# Shaping a minibinder against Jumonji domain containing 8

The starting design is a 73-residue minibinder that lays four strands and their loops against Jumonji domain containing 8, from Euteleostomi. All structures and binding effects described here are computed predictions, not measurements.

Target sequence: RSRAACPGGPWRKAGHTLRGGPLGWTWTLSPPVLWDRMVRLSTANTYSYQKVDLPFQEYVEQLLHPQDPTSLGNDTLYFFGDNNFTEWASLFRHYSPPPFGLPGTAPAYSFGIAGAGSGVPFHWHGPGYSEVIYGRKRWFLYPPEKTPEFHPNKTTLAWLRDTYPALPPSARPLECTIRAGEVLYFPDRWWHATLNLDTSVFISTFLG

Starting design: MKKVYQVEVEVPAEDEEKALEKLMEKVEEVAREKGLGDNYEVYIRDNPFRFLALEEGKKARVLYQAIIQEKEK

Here is the predicted structure of the unmutated complex.
């Protein structure tokens, strides 16, 4: 299938919902032995940006500070994409990914923990799905043939303020909000941008 | 409206030091195919995606991306 699967809401995984508040989810996924580990934070909200290395505990304590919407998150750092997964593999031994796969593929995983107002600007890659473990994440999607209007070096918040309200109906994206225990499928080469509506913990599985 | 094109390179993690050079080769190739001349900017996503393969025998992979944006005249 080549369509995004959010036609009435995202899927909900049976029996795989973790419990607890934001700190509880963080502590469940990041046992104390990992608190001193250095993590690499970046501005996945924008392109061509510096990275910051700091202890994971320091980052998690800062997750309780939502981004100021008026500053549009230009310099906000978050934990996603550029971290040594060998150090984190033991956390995911107990993770049960959604029961979907593509024949002949070996799935790969990425995860993030990020504060409200953060997100990833428009991009595309191979197919996969993303599960929210805690929090809420809004997705904006376009099929491969409908390149979104966006600036690569602007955050999703900036796009929502400056571009989204003026889009004509024919240029509006498919939108879907997923929350704890829900999964969104993104087909191959579909453009997507994301916005965390709460402090969120999320795991993406890439199928190709 | 400025047109954009995304390019990407995915490599095994052991080859990551070569990824940016390969990415720029793809940027130049696409710019040539689209007839852009010098009328474009490149935005490299400096936070690559790192894919953990949890199955034994599978290699970690790294995905680098860039956006080519046409300049307006």
């Amino acid at each position: 299938r080549s369509r995004a699967a959010c036609p009435g809401g995202p899927w909900r995984k049976a029996g795989h919902t973790l419990r607890g508040g934001p700190l509880g989810w963080t502590w469940t996924l990041s046992p104390p032995v990992l608190w001193d580990r250095m993590v690499r934070l970046s501005t996945a909200n924008t392109y061509s940006y510096q990275k910051v290395d700091l202890p994971f505990q320091e980052y998690v304590e800062q997750l309780l500070h939502p981004q100021d919407p008026t500053s549009l998150g230009n310099d906000t750092l978050y934990f996603f994409g550029d971290n040594n997964f060998t150090e984190w593999a033991s956390l995911f031994r107990h993770y049960s990914p959604p029961p979907f796969g593509l024949p002949g593929t070996a799935p790969a995983y990425s995860f993030g923990i990020a504060g409200a107002g953060s997100g990833v600007p428009f991009h595309w890659h191979g197919p996969g799905y993303s599960e929210v473990i805690y929090g809420r994440k809004r997705w904006f999607l376009y099929p491969p043939e409908k390149t979104p209007e966006f600036h690569p070096n602007k955050t999703t918040l900036a796009w929502l303020r400056d571009t989204y309200p003026a889009l004509p109906p024919s240029a509006r994206p498919l939108e879907c909000t997923i929350r704890a225990g829900e999964v969104l499928y993104f087909p191959d080469r579909w453009w997507h941008a994301t916005l965390n509506l709460d402090t969120s913990v999320f795991i993406s599985t890439f199928l190709g | 409206m400025k047109k954009v094109y995304q390019v990407e390179v995915e490599v095994p993690a052991e080859d990551e030091e070569k990824a940016l050079e390969k990415l720029m080769e793809k940027v130049e190739e696409v710019a040539r195919e689209k007839g852009l001349g010098d009328n474009y900017e490149v935005y490299i996503r400096d936070n690559p995606f790192r894919f953990l393969a949890l199955e034994e025998g599978k290699k970690a992979r790294v995905l680098y991306q860039a956006i080519i944006q046409e300049k307006e005249k």

The binder's first strand lies against target Trp124 and Phe150, while its second and fourth meet target Tyr47 and Pro152. The third forms backbone hydrogen bonds with target Gly81 and Tyr109, and its Arg50 makes a salt bridge with target Asp82.

Mutations are always in the binder. Each mutant is compared with the parent sequence, meaning the best design so far.

## The third strand and its neighbours

Problem: What does Leu52 to Phe do on the third strand?

Solution: The mutant ranks better and becomes the parent sequence. Like leucine, phenylalanine touches target Phe85 and bonds through its backbone to target Tyr109, but it also reaches target Asn83 and Asn84. The broader ring probably covers this loop more fully.

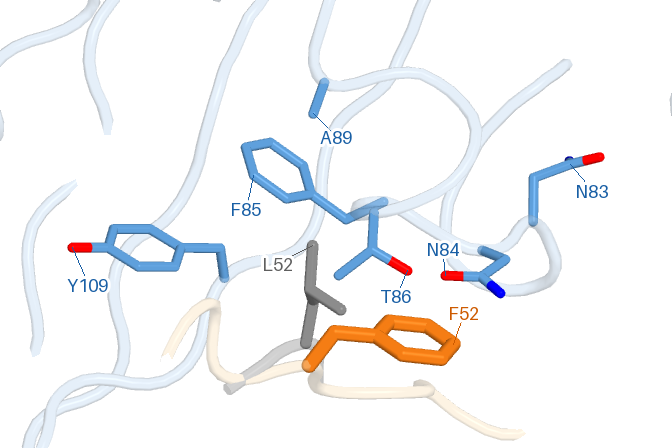
Leu52 to Phe near target Asn83, Asn84 and Phe85, with the old side chain gray, the new one orange and the target blue. The close-ups each come from a single predicted structure, whose polar contacts are dashed; some don't hold up in repeat predictions, and the text doesn't count them.

Problem: How do Asp46 to Val, Phe51 to Arg, Ile67 to Asn and Gln69 to Tyr fare together?

Solution: They rank worse. Arg51 trades nonpolar contact with target Ala108 and Phe206 for a backbone bond at target Gly208, and Asn67 retains only target Pro152. Val46 adds contact with target Lys51, and Tyr69 settles against target His151 and Pro152. A charge may suit the Phe206 patch poorly, though it is not tested alone.

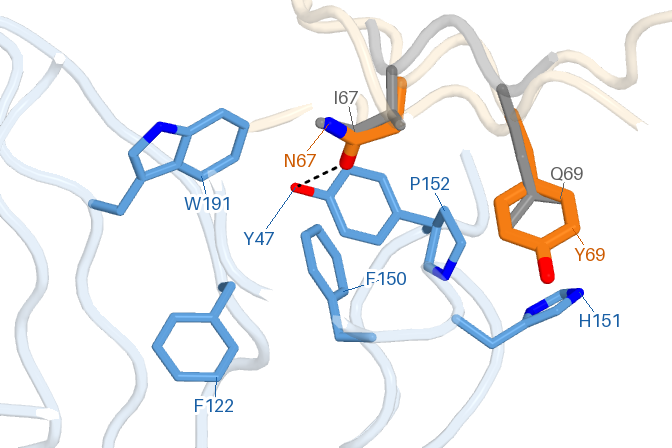
Ile67 to Asn and Gln69 to Tyr near target Tyr47, His151 and Pro152.

Problem: What follows from Gln6 to Arg, Arg45 to Thr, Phe52 to Leu and Gln65 to Arg?

Solution: This mutant ranks worse, and the binder shifts. Leu52 loses its hold on target Asn83 to Phe85 and its bond to target Tyr109. Arg6 moves its hydrogen bond from target Trp124 to Arg189, while Thr45 still touches target Tyr47 and Arg65 still bonds to target Trp124. Loosening the third strand may contribute.

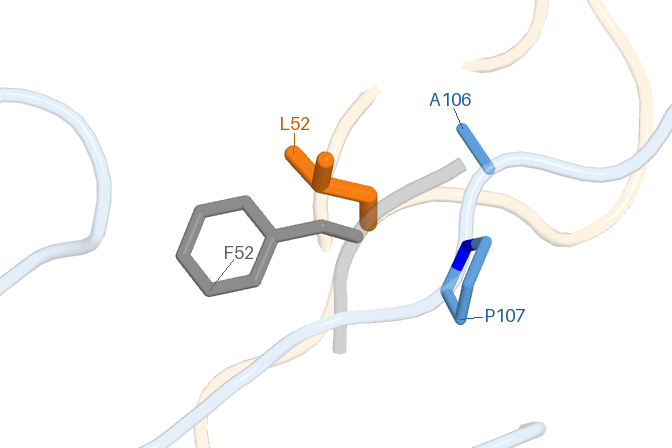
Phe52 to Leu near target Ala106 and Pro107, with the old binder laid onto the new pose.

Problem: Where do Asp46 to Glu, Arg50 to Phe, Phe51 to Val and Gln69 to Asn leave the design?

Solution: It ranks worse, again in a shifted pose. Phe50 reaches target Phe92 but cannot keep the salt bridge to target Asp82, and the small Val51 leaves target Phe206. Glu46 pairs with target Lys51 yet sits near the like-charged target Asp82, and Asn69 touches target Pro152. The third strand's losses plausibly outweigh these gains.

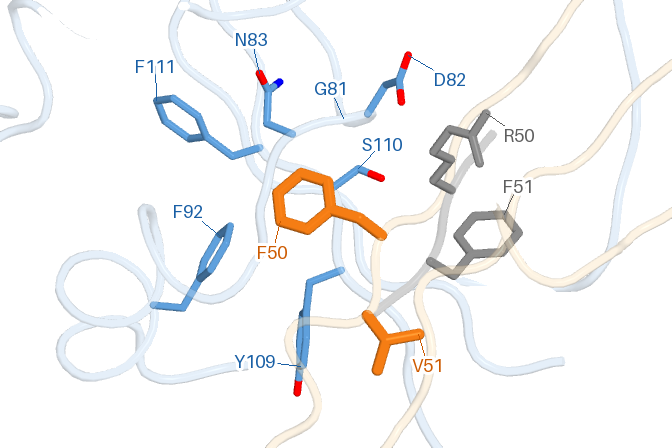
Arg50 to Phe and Phe51 to Val near target Gly81, Asp82 and Phe92.

## The loop at position 47

Problem: What does Asn47 to Glu do alone?

Solution: It ranks worse. Glutamate keeps the hydrogen bond to target Ser42, but its longer side chain now rests against target Gly81. Binder Arg50 loses its backbone bonds to target Gly81 and Ser110, which may explain the drop.

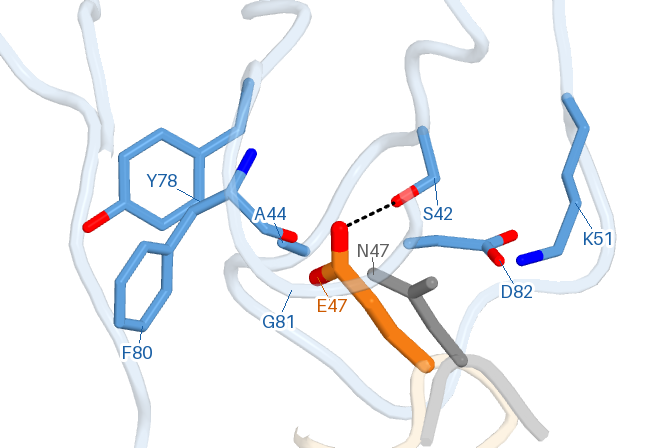
Asn47 to Glu near target Ser42 and Gly81.

Problem: And if Asn47 to Glu comes with Gln6 to Asn, Phe51 to Leu and Leu54 to Ile?

Solution: The combination ranks better and is carried forward. Glu47 now stays against target Ser42, and binder Arg50 keeps its bond to target Gly81. Asn6 preserves the backbone bond to target Trp124 and reaches target Trp191, Leu51 holds target Phe206, and Ile54 adds a backbone bond to target Pro107. Glutamate's effect seems to depend on its surroundings, and no single mutation can take the credit.

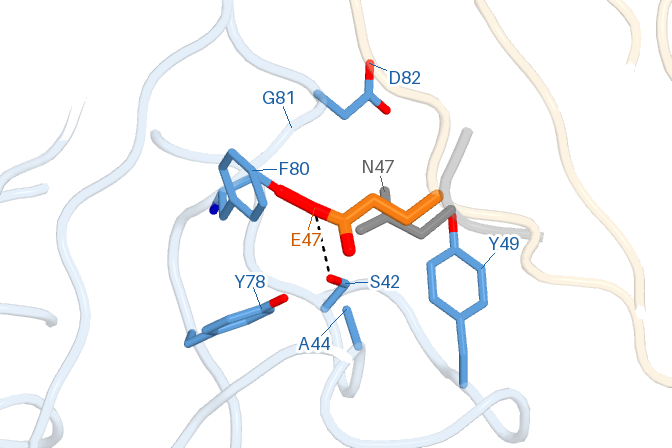
Asn47 to Glu near target Ser42, Gly81 and Asp82.

## Across the binder's strands

Problem: How does a mutant with Tyr43 to His, Phe49 to Gln, Arg50 to Leu and Ile67 to Met compare?

Solution: It ranks worse. His43 bonds to target Asn153 but leaves target Tyr47. Gln49 swaps aromatic contact with target Phe80 and Phe206 for a bond to target Ser110, and Leu50 gives up the salt bridge to target Asp82. Met67 additionally reaches target His123 and Phe150, apparently without making up for the losses.

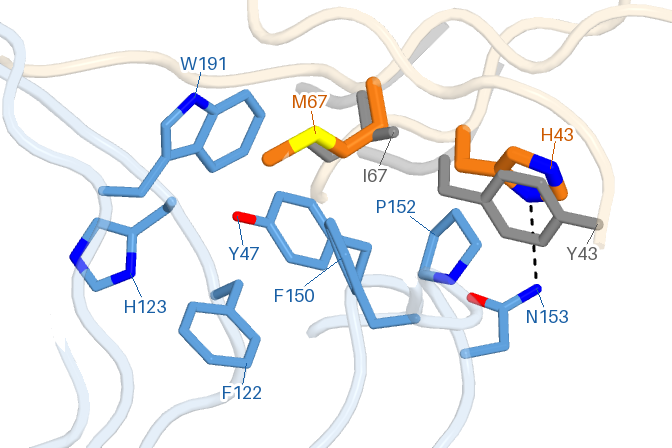
Ile67 to Met and Tyr43 to His near target Tyr47, Pro152 and Asn153.

Problem: What comes of Phe49 to Leu, Leu51 to His, Ile54 to Met and Ile67 to Phe?

Solution: The mutant ranks far worse. Leu49 loses target Phe206, where the more polar His51 now sits, and Met54 drops the backbone bond to target Pro107. Phe67 moves from target Tyr47 and Trp191 toward Thr46, His123 and Phe150. These exchanges do not clearly explain so large a fall.

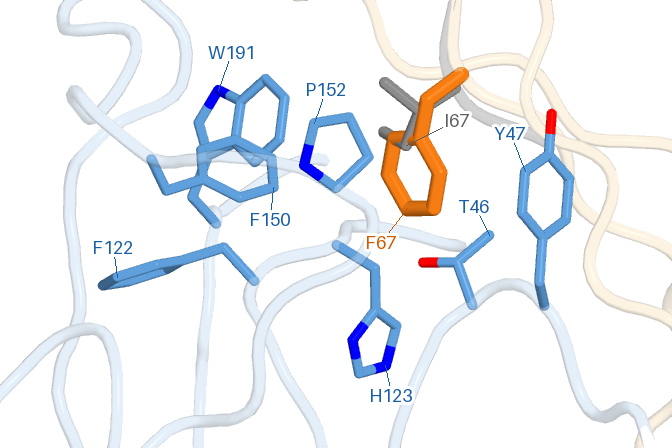
Ile67 to Phe near target Thr46, His123, Phe150 and Trp191.

Problem: What about Asn6 to Ser, Asp46 to Asn, Glu47 to Lys and Arg50 to Phe?

Solution: This set ranks far worse, and the binder cannot be placed reliably, so its new contacts are unknown. Phe50 has no charge to offer target Asp82, and Lys47 could be repelled by target Arg40 and Lys51, but both explanations are conjecture.

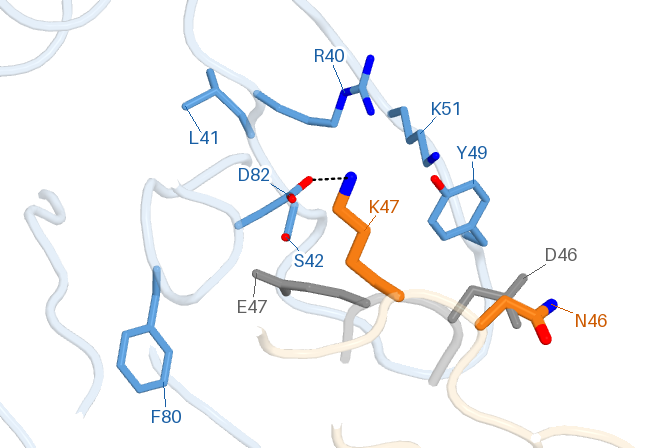
Glu47 to Lys and Asp46 to Asn near target Arg40, Ser42 and Lys51.

## The first strand and the connecting loops

Problem: How does the first strand respond to Val4 to Gln?

Solution: The mutant ranks worse. Valine rests against target Phe150, whereas glutamine bonds to that residue's backbone. Nonpolar contact seems preferable here, although binder Arg50 also loses its bond to target Gly81.

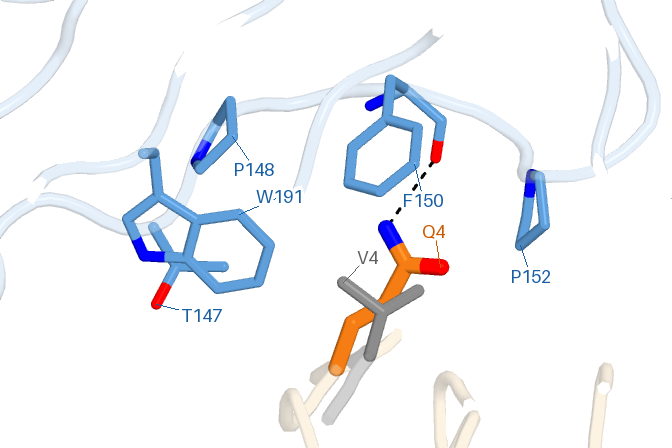
Val4 to Gln near target Phe150 and Pro152.

Problem: What is the effect of Asp46 to Asn by itself?

Solution: It ranks about the same, so Asp46 stays. Asparagine keeps the contact with target Tyr49 and adds a backbone bond to target Lys51. The negative charge appears dispensable in this setting.

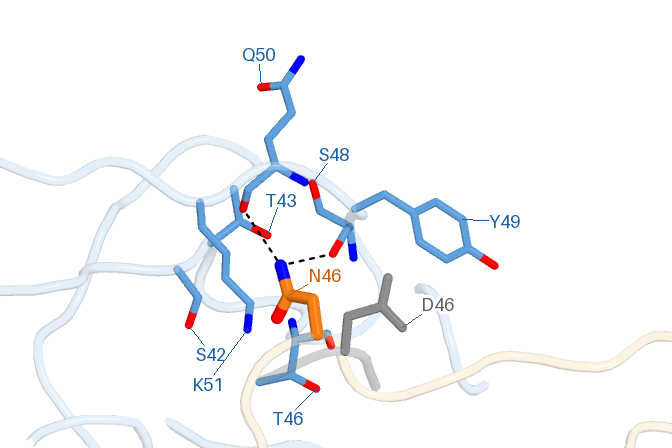
Asp46 to Asn near target Tyr49 and Lys51.

Problem: How do Val4 to Leu, Asn6 to His, Glu47 to Asp and Ile54 to Asn perform?

Solution: Together they rank far worse. Leu4 and His6 stay on target Phe150 and Trp124 respectively, but the shorter Asp47 only grazes target Ser42. Asn54 retains just target Tyr109, losing the bond to target Pro107. Weakening both loops at once may be the cost.

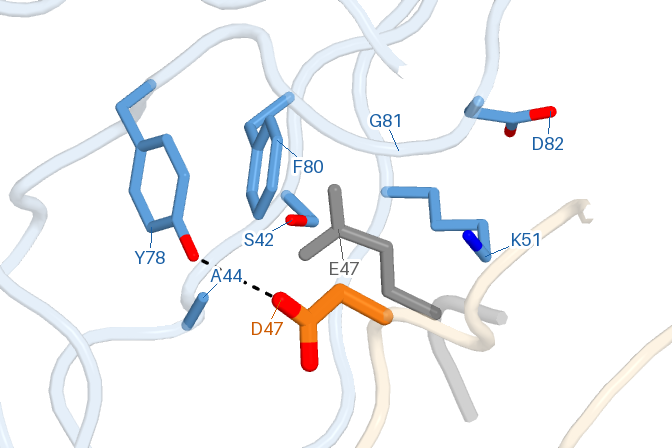
Glu47 to Asp near target Ser42 and Lys51.

Problem: What results from Asn6 to Gln, Glu47 to Tyr, Ala53 to Gly and Leu63 to Ile?

Solution: The design ranks far worse. Tyr47 leans on target Phe80 in place of bonding to target Ser42, and Ile63 lets go of target His125. Gln6 keeps its bond to target Trp124. Gly53, like alanine, hardly meets the target, though it could make the loop floppier.

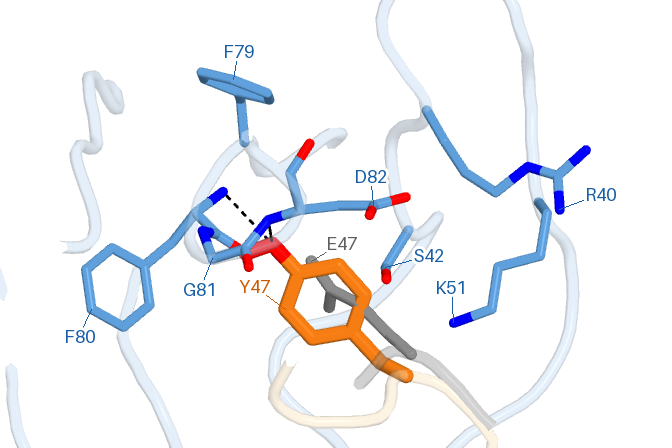
Glu47 to Tyr near target Ser42 and Phe80.

Problem: What happens with Glu8 to Tyr, Ile44 to Leu, Phe52 to Asn and Ala60 to Pro?

Solution: This mutant ranks better and becomes the parent sequence. Tyr8 stays on target Trp124 and His125 and adds a bond to the backbone of target Gly126. Asn52 leaves target Asn83 and Asn84 but reaches target Phe92 and strengthens its hydrogen bonding to target Tyr109. Pro60 newly touches target Phe85, while Leu44 stays peripheral. Binder Glu47 also trades its bond to target Ser42 for a salt bridge with target Arg40. Any of these gains could contribute.

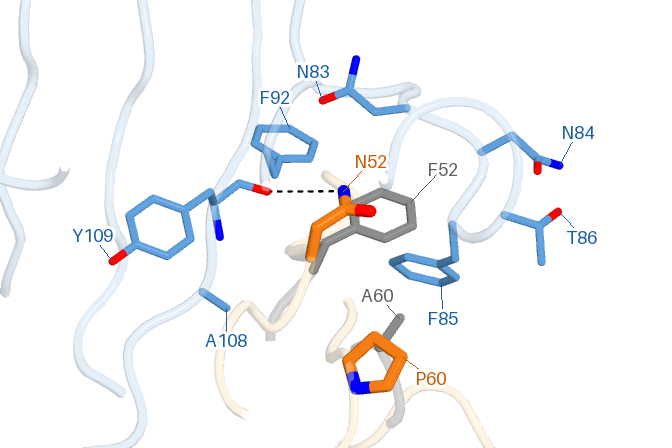
Phe52 to Asn and Ala60 to Pro near target Phe85, Phe92 and Tyr109.

## Side chains on the fourth and third strands

Problem: What does Ile67 to Ser change on the fourth strand?

Solution: The mutant ranks about the same, and Ile67 is kept. Serine loses target Tyr47, Phe150 and Trp191, keeping only Pro152. Binder Val4 now also touches that proline and may compensate, but the contacts do not fully explain the tolerance.

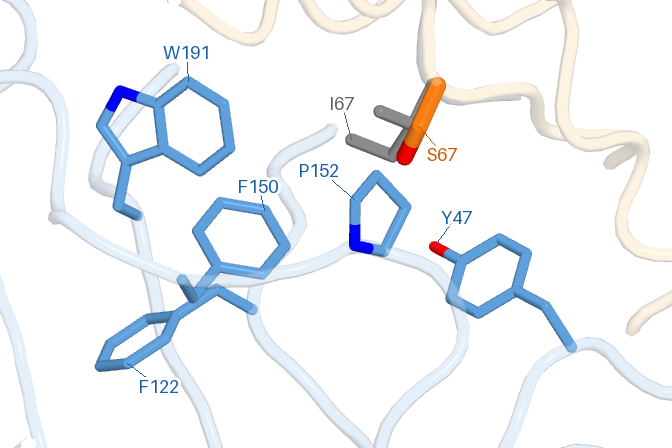
Ile67 to Ser near target Tyr47, Phe150, Pro152 and Trp191.

Problem: And Arg50 to Ser on the third?

Solution: It ranks worse. Serine keeps the backbone bonds to target Gly81 and Ser110, but loses the salt bridge to target Asp82 and the reach to target Asn83 and Phe85. Binder Glu47 also parts from target Arg40. Arginine's length and charge probably both matter.

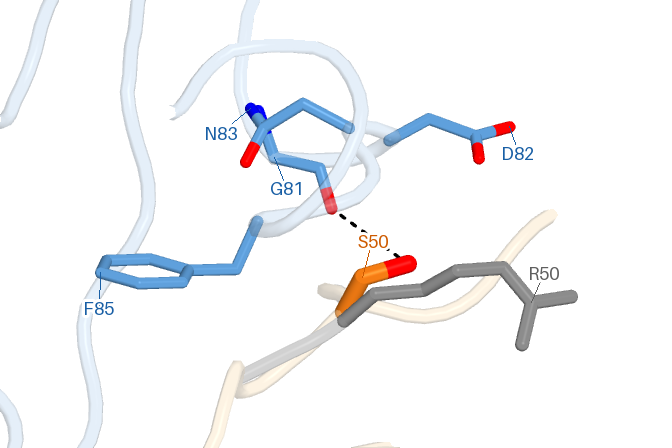
Arg50 to Ser near target Gly81, Asp82 and Phe85.

## The best design

The best design carries Asn6, Tyr8, Leu44, Glu47, Leu51, Asn52, Ile54 and Pro60. It ranks far better than the start, with a confidently predicted interface.

Final sequence: MKKVYNVYVEVPAEDEEKALEKLMEKVEEVAREKGLGDNYEVYLRDEPFRLNAIEEGKKPRVLYQAIIQEKEK

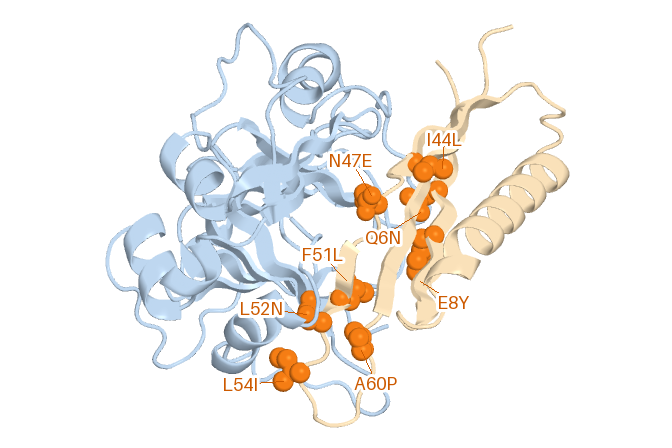
The whole final complex, with the target pale blue, the binder pale orange and side chains that differ from the start as orange spheres.

## What the target wants

The predictions favor a third strand whose backbone pairs with target Gly81 and Tyr109. Along it, they favor aromatic Phe49 against target Phe80, long, positive Arg50 at target Asp82, and a sizeable nonpolar residue at 51 against target Phe206. Position 52 accepts phenylalanine or, with accompanying mutations, asparagine beside target Phe85.

On the first strand, they favor nonpolar Val4 on target Phe150, with Asn6 and Tyr8 bonding to the backbone at target Trp124 and Gly126. In the loops, Ile54 rests on target Tyr109, and Glu47 pairs with target Arg40 and Lys51, though glutamate ranks worse when introduced alone. Asn46 and Ser67 are each tolerated.

The predictions argue most directly against replacing Arg50 or putting glutamine at position 4. More tentatively, since the evidence comes from combined mutations, they disfavor replacing Phe49, putting a small or polar residue at 51, and changing Glu47 to lysine, aspartate or tyrosine.